# Side-chain replacements in a nanobody against ribonuclease P protein component 2

The target was ribonuclease P protein component 2.

Target sequence: MMDKIKTLPSSYREKKRYIIFKIISDEPVSFEELVKAVWRSSINLLGILGVAKTNLRVFPELYDAKKKIFVVRCLPKDVELIRLSVALITEINKKSVCIYSLGVAGTLKSVKTKYYL

Starting nanobody, numbered sequentially rather than by an antibody scheme: EVQLQASGGGFVQPGGSLRLSCAASGATSNGLAMGWFRQAPGKEREFVSAIDLGGRTTHYYADSVKGRFTISRDNSKNTVYLQMNSLRAEDTATYYCAWLEIRSDGTLSIYWGQGTQVTVSS

In silico complex, binder last:
């Protein structure tokens, strides 16, 4: 039987990364449109099973339509691939967009403090 | 909640063909893709093929089945088919239909149907 690994809290078992993105667009983009676009682009780049292993999440509660920012979670190993998948999105529901990363953080607290005030 | 009904499995000789079908009921507008996975005894479940449920018609295939399997759906958005040609012994597995959707918390859920057995043997 495998002994318990050194006393790590259960929440510490897998590190996460949080990537903050800015959307540049002339027309409003709803969260529903955005989240589908992010998942589709990530599936196109990584495949369905590949993207599932990234622990990808797009946070509905952190979508800020005024600041045009949103947050994506993934595992540390996948940050650059997820940044690329989002940068490849040039159109959402026939609306031209440009999406770029503002930064990467290790906790949601850090993200909220730095980008959401 | 989505419910998946898969059918069309069976026994076939190498080089033969089978067509699987999967009907979804109770599906919501949150669907992203529908497709097929398979699992041979003692192995992990592996991706076979999927089709995007959005406006564009994107088809996804595992490398091991490209050129032999074709995924399609009817004009309704809720039934998909997997045409399996040039079957090999290595294709023997239980085939599971899957529905992929984005949950309200921004994560992906995979809903599984009942398996249907495909056996390729001489």
């Amino acid at each position: 039987m495998m002994d318990k690994i050194k006393t790590l809290p259960s929440s510490y078992r897998e590190k996460k990364r949080y990537i903050i993105f800015k959307i540049i667009s002339d027309e409003p983009v709803s969260f529903e449109e955005l989240v589908k676009a992010v998942w589709r682009s990530s599936i196109n780049l990584l495949g369905i099973l590949g993207v599932a292993k990234t622990n990808l999440r797009v946070f509905p509660e952190l979508y800020d339509a005024k600041k045009k920012i949103f947050v994506v979670r993934c595992l540390p190993k996948d940050v650059e691939l997820i940044r690329l998948s989002v940068a490849l999105i040039t159109e959402i529901n026939k609306k031209s967009v440009c999406i770029y990363s503002l930064g990467v953080a290790g906790t949601l607290k850090s993200v909220k403090t730095k980008y959401y005030l | 909640e989505v419910q998946l009904q898969a059918s069309g499995g069976g026994f076939v000789q190498p080089g033969g063909s089978l067509r699987l079908s999967c009907a979804a009921s109770g599906a919501t507008s949150n669907g992203l893709a529908m497709g097929w996975f398979r699992q041979a005894p003692g192995k992990e479940r592996e991706f076979v093929s999927a089709i995007d449920l959005g406006g564009r018609t994107t088809h996804y295939y595992a490398d091991s089945v490209k050129g032999r399997f074709t995924i399609s759906r009817d004009n309704s958005k809720n039934t998909v088919y997997l045409q399996m040609n040039s079957l090999r012994a290595e294709d023997t597995a239980t085939y599971y239909c899957a529905w992929l959707e984005i949950r309200s918390d921004g994560t992906l859920s995979i809903y599984w149907g009942q398996g249907t057995q495909v056996t390729v043997s001489s």

All structures and effects on binding described here were computational predictions, not measurements.

## The CDR3 loop and its neighbours

The first trial changed the binder's Ile102, in CDR3, to Met. The variant was predicted to bind far less avidly than the incumbent, the best design so far. Ile102 had rested against Val35, Lys36 and Trp39 on a target helix, whereas the variant could not be placed reliably on the target. Methionine is also hydrophobic, but its longer, unbranched chain may have fitted this surface poorly.

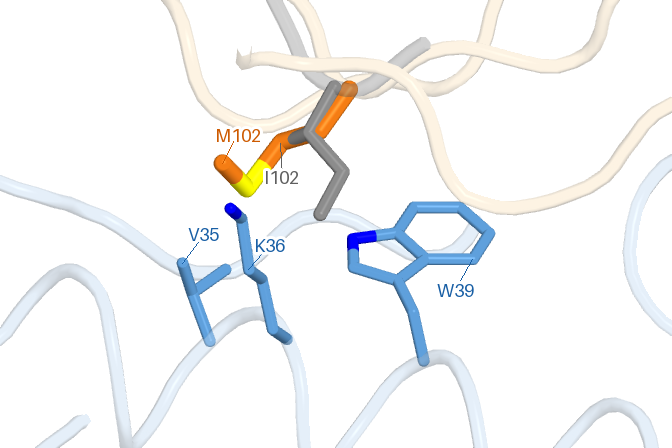
Ile102 to Met beside target Val35, Lys36 and Trp39, with the old side chain gray, the new one orange and target residues blue. Dashes in these pictures mark polar contacts in a single prediction; a bond that most other predictions lack is treated as absent in the text.

The next trial combined Leu32 to Pro in CDR1 with Gly106 to Ile in CDR3. The computed verdict on binding was strongly unfavorable. Leu32 had lain against target Arg40 and Ile43, while the backbone of Gly106 had hydrogen-bonded to target Trp39 and to the backbone of Val58. No dependable binding geometry emerged for the variant. Proline restricts a loop and isoleucine needs room that glycine does not, so either could have been responsible.

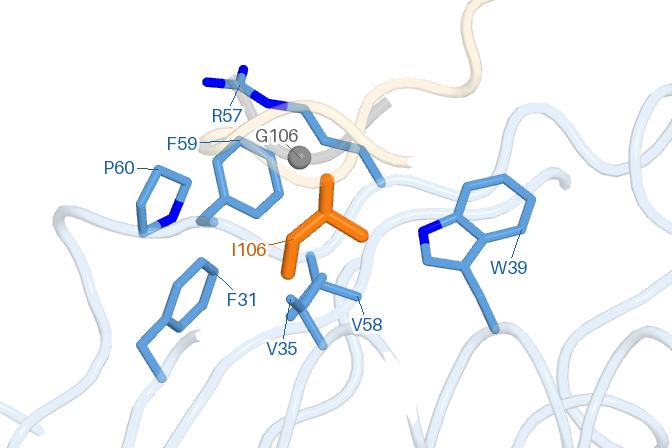
Gly106 to Ile, with the variant laid onto the earlier design's pose near target Val35, Trp39, Arg57 and Val58.

With Thr107 to Ser, in CDR3, the predicted affinity stayed about where it was. Both residues leaned on Arg57 in a target strand, suggesting that threonine's extra methyl group contributed little. The starting design remained the incumbent.

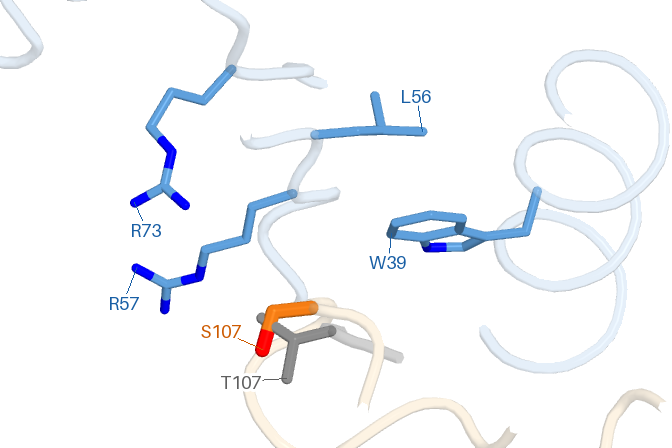
Thr107 to Ser near target Trp39, Leu56, Arg57 and Arg73.

## Around the target helix and adjacent strand

In CDR2, Asp52 to Glu was paired with Leu53 to Trp. This variant was expected to bind about as well as the incumbent. Asp52 had formed a salt bridge with target Arg40, which the longer glutamate only grazed despite having the same charge. Position 53 went from slight contact with Arg40 to a backbone hydrogen bond with it, while the binder's framework Tyr60 lost its hydrogen bond to target Asn44. Gains and losses may have cancelled, and the pair was not kept.

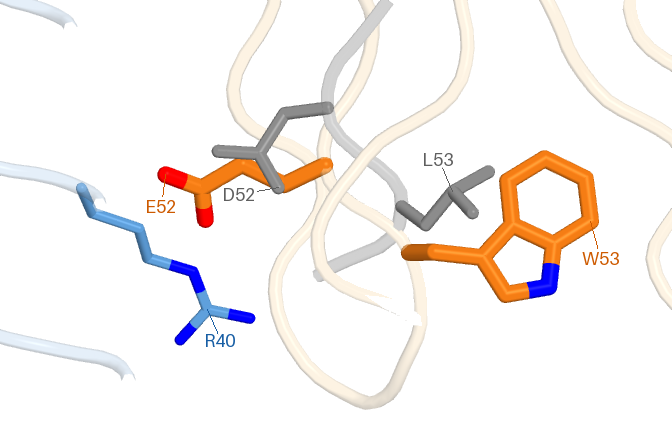
Asp52 to Glu and Leu53 to Trp beside target Arg40.

For Ile102 to Thr, the predicted verdict was favorable, and the variant became the incumbent. Threonine stayed against target Lys36 and Trp39, although it no longer packed against Val35 in this model. It branches at the beta carbon like isoleucine, but is smaller and more polar. Together with the methionine result, this suggested a preference for a compact, branched side chain, with a hydroxyl perhaps suiting the neighbourhood of the charged lysine.

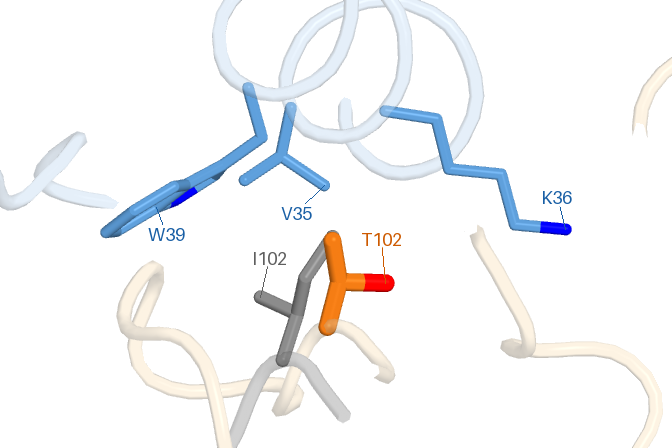
Ile102 to Thr beside target Val35, Lys36 and Trp39.

Thr107 to Ser was then tried on the new incumbent, and the modelled affinity was again essentially unchanged. Where threonine had pressed against target Arg57, serine merely brushed Trp39, Leu56 and Arg57. That packing apparently mattered little, and threonine was retained.

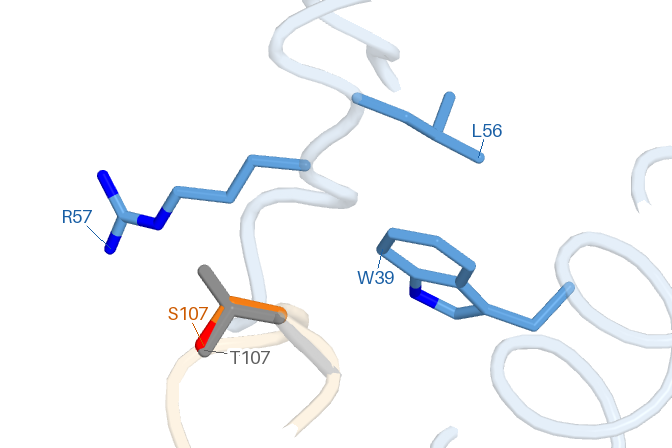
Thr107 to Ser near target Trp39, Leu56 and Arg57.

The Gly106 to Lys variant was predicted to bind far less avidly than the incumbent. Glycine's backbone hydrogen bonds to target Trp39 and Val58 gave way to a complex too uncertain to interpret. Such bonding requires the main chain to approach closely, which a long, charged side chain could have prevented.

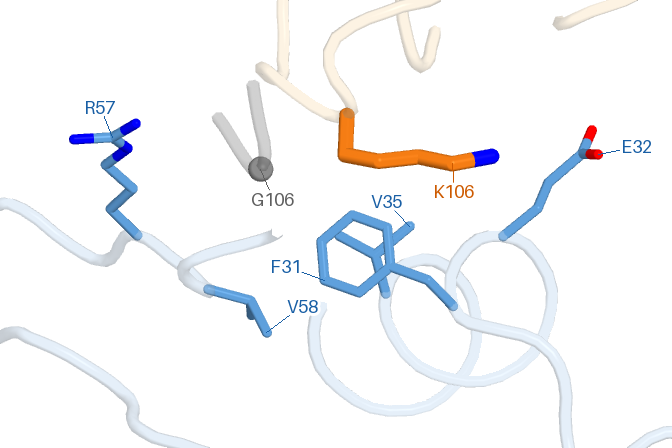
Gly106 to Lys, with the variant laid onto the earlier design's pose near target Phe31, Glu32, Val35, Arg57 and Val58.

For Gly31 to His, in the binder's CDR1, the computed verdict was neutral. Glycine had made no consistent contact, and histidine only skimmed target Lys36. The ring seemed to find little to engage, and it was not carried forward.

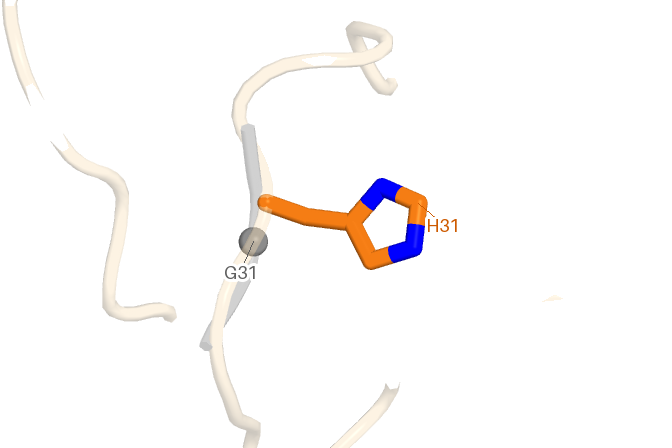
Gly31 to His, with no target residue close enough to be drawn.

With Gly106 to Ser, the predicted affinity fell steeply. Again no reliable complex was obtained in which to look for the bonds to target Trp39 and Val58. Because serine is small and uncharged, lysine's length and charge could not be the whole explanation. The position probably needed glycine itself, either for lack of space or because the loop adopted backbone angles that other residues disfavor.

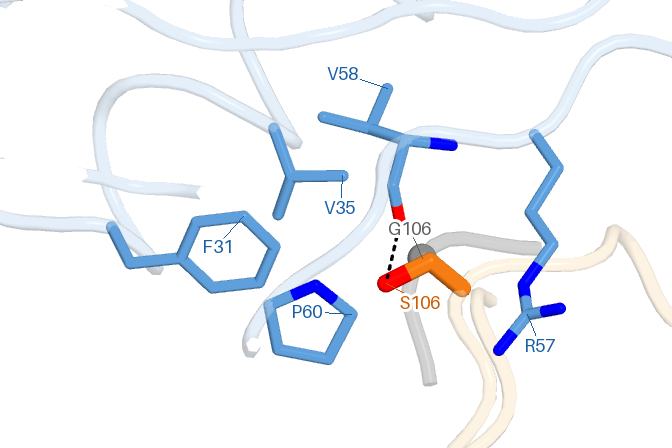
Gly106 to Ser near target Phe31, Val35, Arg57, Val58 and Pro60.

## From CDR3 to the hydrophobic patch

Thr107 to Tyr and Tyr111 to Lys were introduced together in CDR3. The variant was expected to bind more avidly than the incumbent, and took its place. Tyr107 kept the contact with target Arg57 and reached Arg73, both packing against it and forming a hydrogen bond. Position 111 had no lasting target contact before or after, and the binder's Thr102 ceased to pack against target Lys36. Tyrosine suits arginines, offering a flat ring and a polar hydroxyl, so it was the more plausible source of the gain, but neither replacement was tested alone.

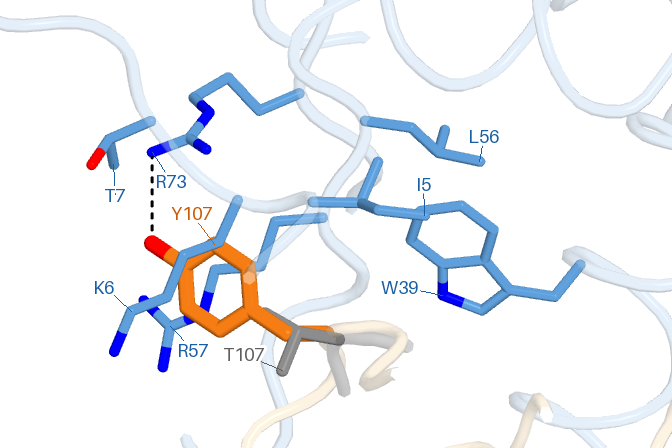
Thr107 to Tyr near target Trp39, Leu56, Arg57 and Arg73.

For Leu108 to Thr with Ile110 to Ser, also in CDR3, the predicted verdict was unfavorable. Threonine still lay against target Trp39, as leucine had, and neither residue at 110 engaged the target steadily. The losses appeared elsewhere: the binder's Phe47 and Leu100 no longer packed against target Ile48, nor Tyr60 against Ile43. Making both loop residues smaller and more polar may have shifted the binder on this hydrophobic patch, though their separate effects were unknown.

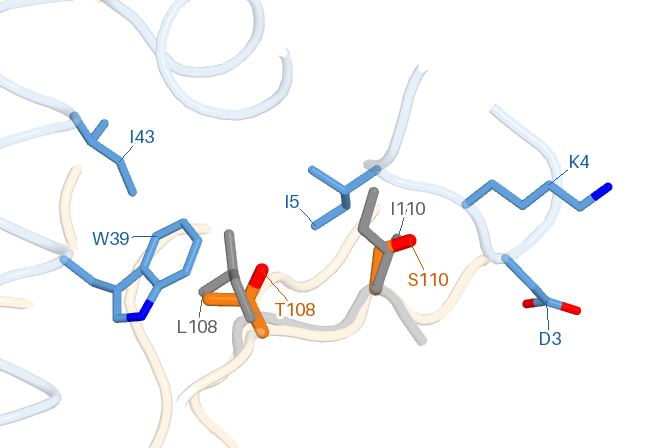
Leu108 to Thr and Ile110 to Ser, shown with target residues including Ile5, Trp39 and Ile43.

With Leu100 to Phe, in CDR3, the computed affinity rose, and this variant became the incumbent. Both side chains sat against target Ile48. No new partner appeared, but the broader aromatic ring may have covered that nonpolar residue more completely.

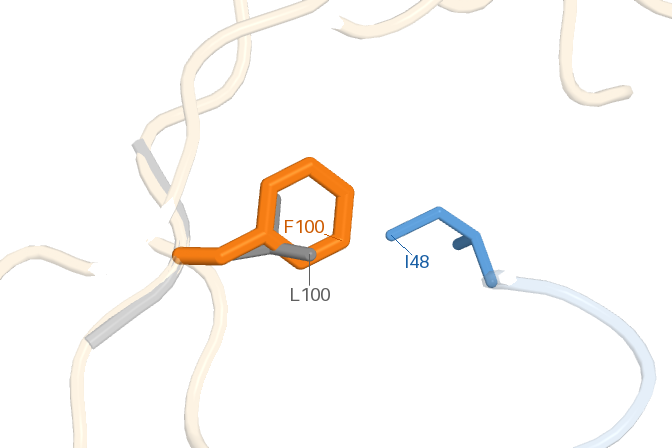
Leu100 to Phe beside target Ile48.

## CDR1, CDR2 and the helical face

The Gly54 to Tyr variant, altered in CDR2, was predicted to bind less avidly than the incumbent. Glycine had been in marginal contact with target Arg40, and tyrosine packed against it, so the contacts did not explain the decline. One possibility was that the loop depended on glycine's conformational freedom.

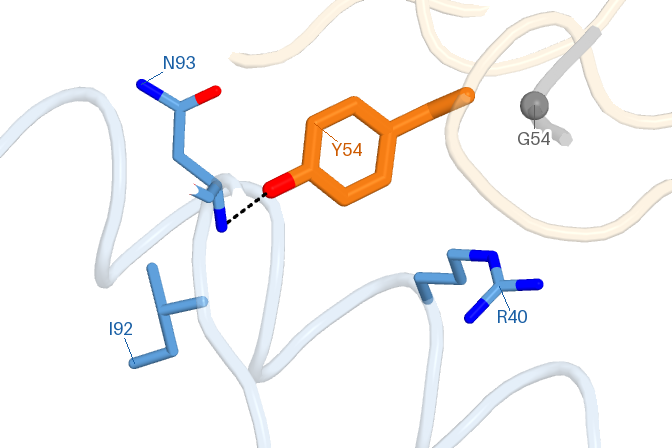
Gly54 to Tyr near target Arg40, Ile92 and Asn93.

For the binder's Gly31 to Glu, the modelled verdict was unfavorable. Like glycine in the incumbent, glutamate only grazed target Lys36 and Arg40, forming no salt bridge with either. Meanwhile, framework Phe47 lost its packing against target Ile48. Since histidine had been tolerated earlier, size alone seemed an unlikely cause, and an unpaired charge or a shift in the binder's position may have contributed.

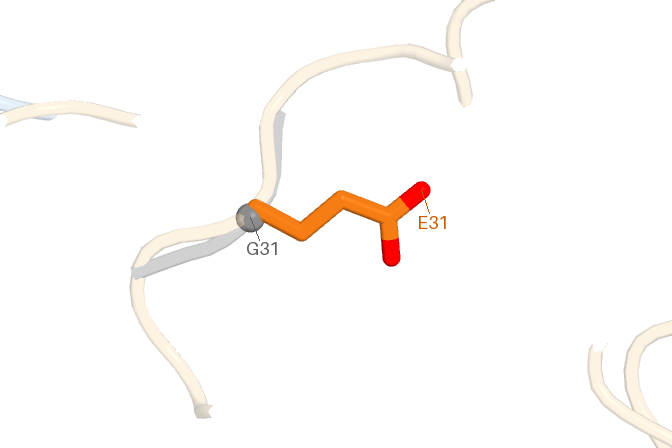
Gly31 to Glu, with no target residue near enough to be drawn.

With Ala33 to Leu, in CDR1, the predicted affinity rose, giving a new incumbent. Alanine had made no steady contact, whereas leucine reached target Ile43, and the backbone of the binder's Gly31 gained a hydrogen bond to target Lys36. The longer aliphatic chain probably filled space beside the hydrophobic isoleucine and may have helped settle the loop.

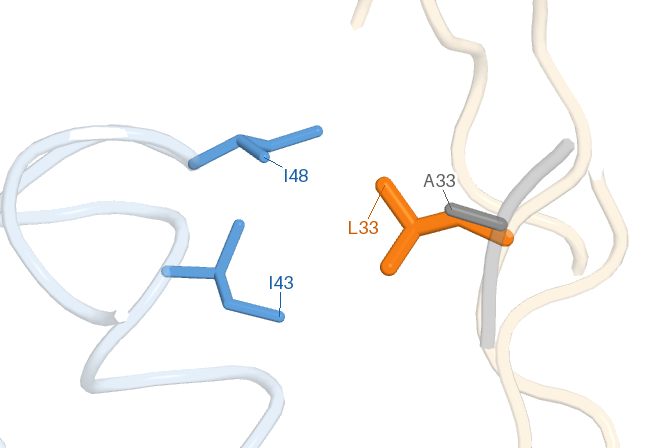
Ala33 to Leu near target Ile43 and Ile48.

Leu33 to Phe was then combined with Tyr107 to Met. The variant was expected to bind less avidly than the incumbent, and was set aside. Phenylalanine still met target Ile43 and methionine still met Arg57, but the hydrogen bond to Arg73 disappeared. In the binder's CDR1, Gly31 lost its backbone bond to target Lys36, while Ser29 gained a hydrogen bond to target Glu32. The decline could have reflected the missing tyrosine hydroxyl, a bulkier ring displacing CDR1, or both.

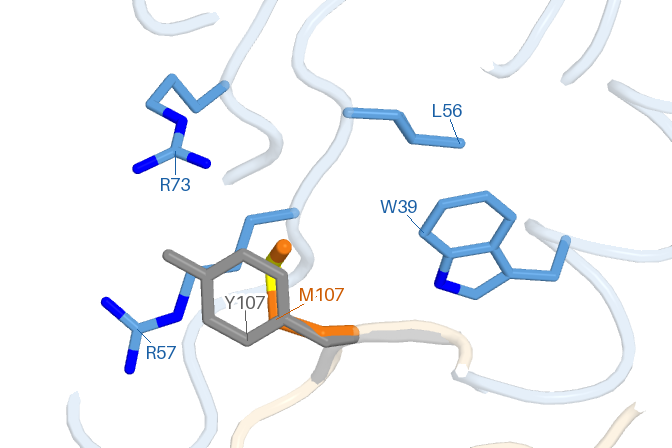
Tyr107 to Met near target Trp39, Leu56, Arg57 and Arg73.

## The interface as a whole

The best design overall carried Ala33 to Leu, Leu100 to Phe, Ile102 to Thr, Thr107 to Tyr and Tyr111 to Lys. It was predicted to bind far better than the starting nanobody, with a confidently modelled interface in which Thr102 lay against target Val35, Lys36 and Trp39.

Final sequence: EVQLQASGGGFVQPGGSLRLSCAASGATSNGLLMGWFRQAPGKEREFVSAIDLGGRTTHYYADSVKGRFTISRDNSKNTVYLQMNSLRAEDTATYYCAWFETRSDGYLSIKWGQGTQVTVSS

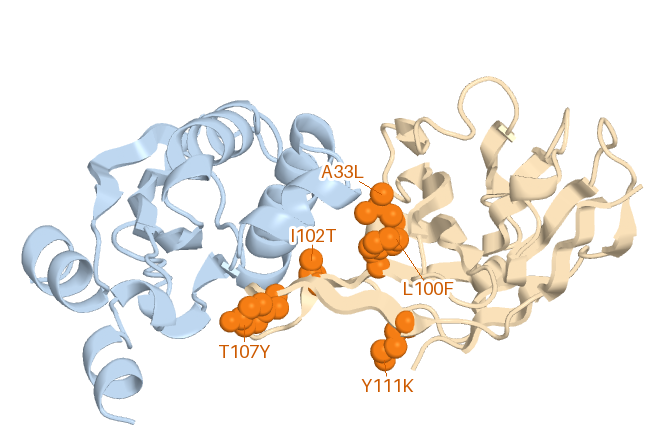
The whole final complex, with the target pale blue, the binder pale orange and side chains that differ from the start as orange spheres.

The predictions favored a binder whose CDR3 backbone lay close to the target's Arg57 and Val58, hydrogen-bonding through Asp105 and Gly106. Beside that segment, they favored compact threonine at 102, leucine at 108 against target Trp39, and tyrosine at 107 reaching target Arg73, although the evidence for the last two came from paired replacements.

The target's Ile43 and Ile48 were best matched by nonpolar surface from binder Leu33 and Phe100, supported by framework Phe47 and Tyr60, the latter also bonding to target Asn44. Along the helix, the favored design kept Leu32 against target Lys36, Trp39 and Arg40, the salt bridge from Asp52 to Arg40, and backbone bonds from Ser29 and Gly31 to Lys36.

Above all, the predictions argued against replacing the binder's Gly106 or placing methionine at 102. They also disfavored tyrosine at 54, glutamate at 31, and small polar residues at 108 and 110 together.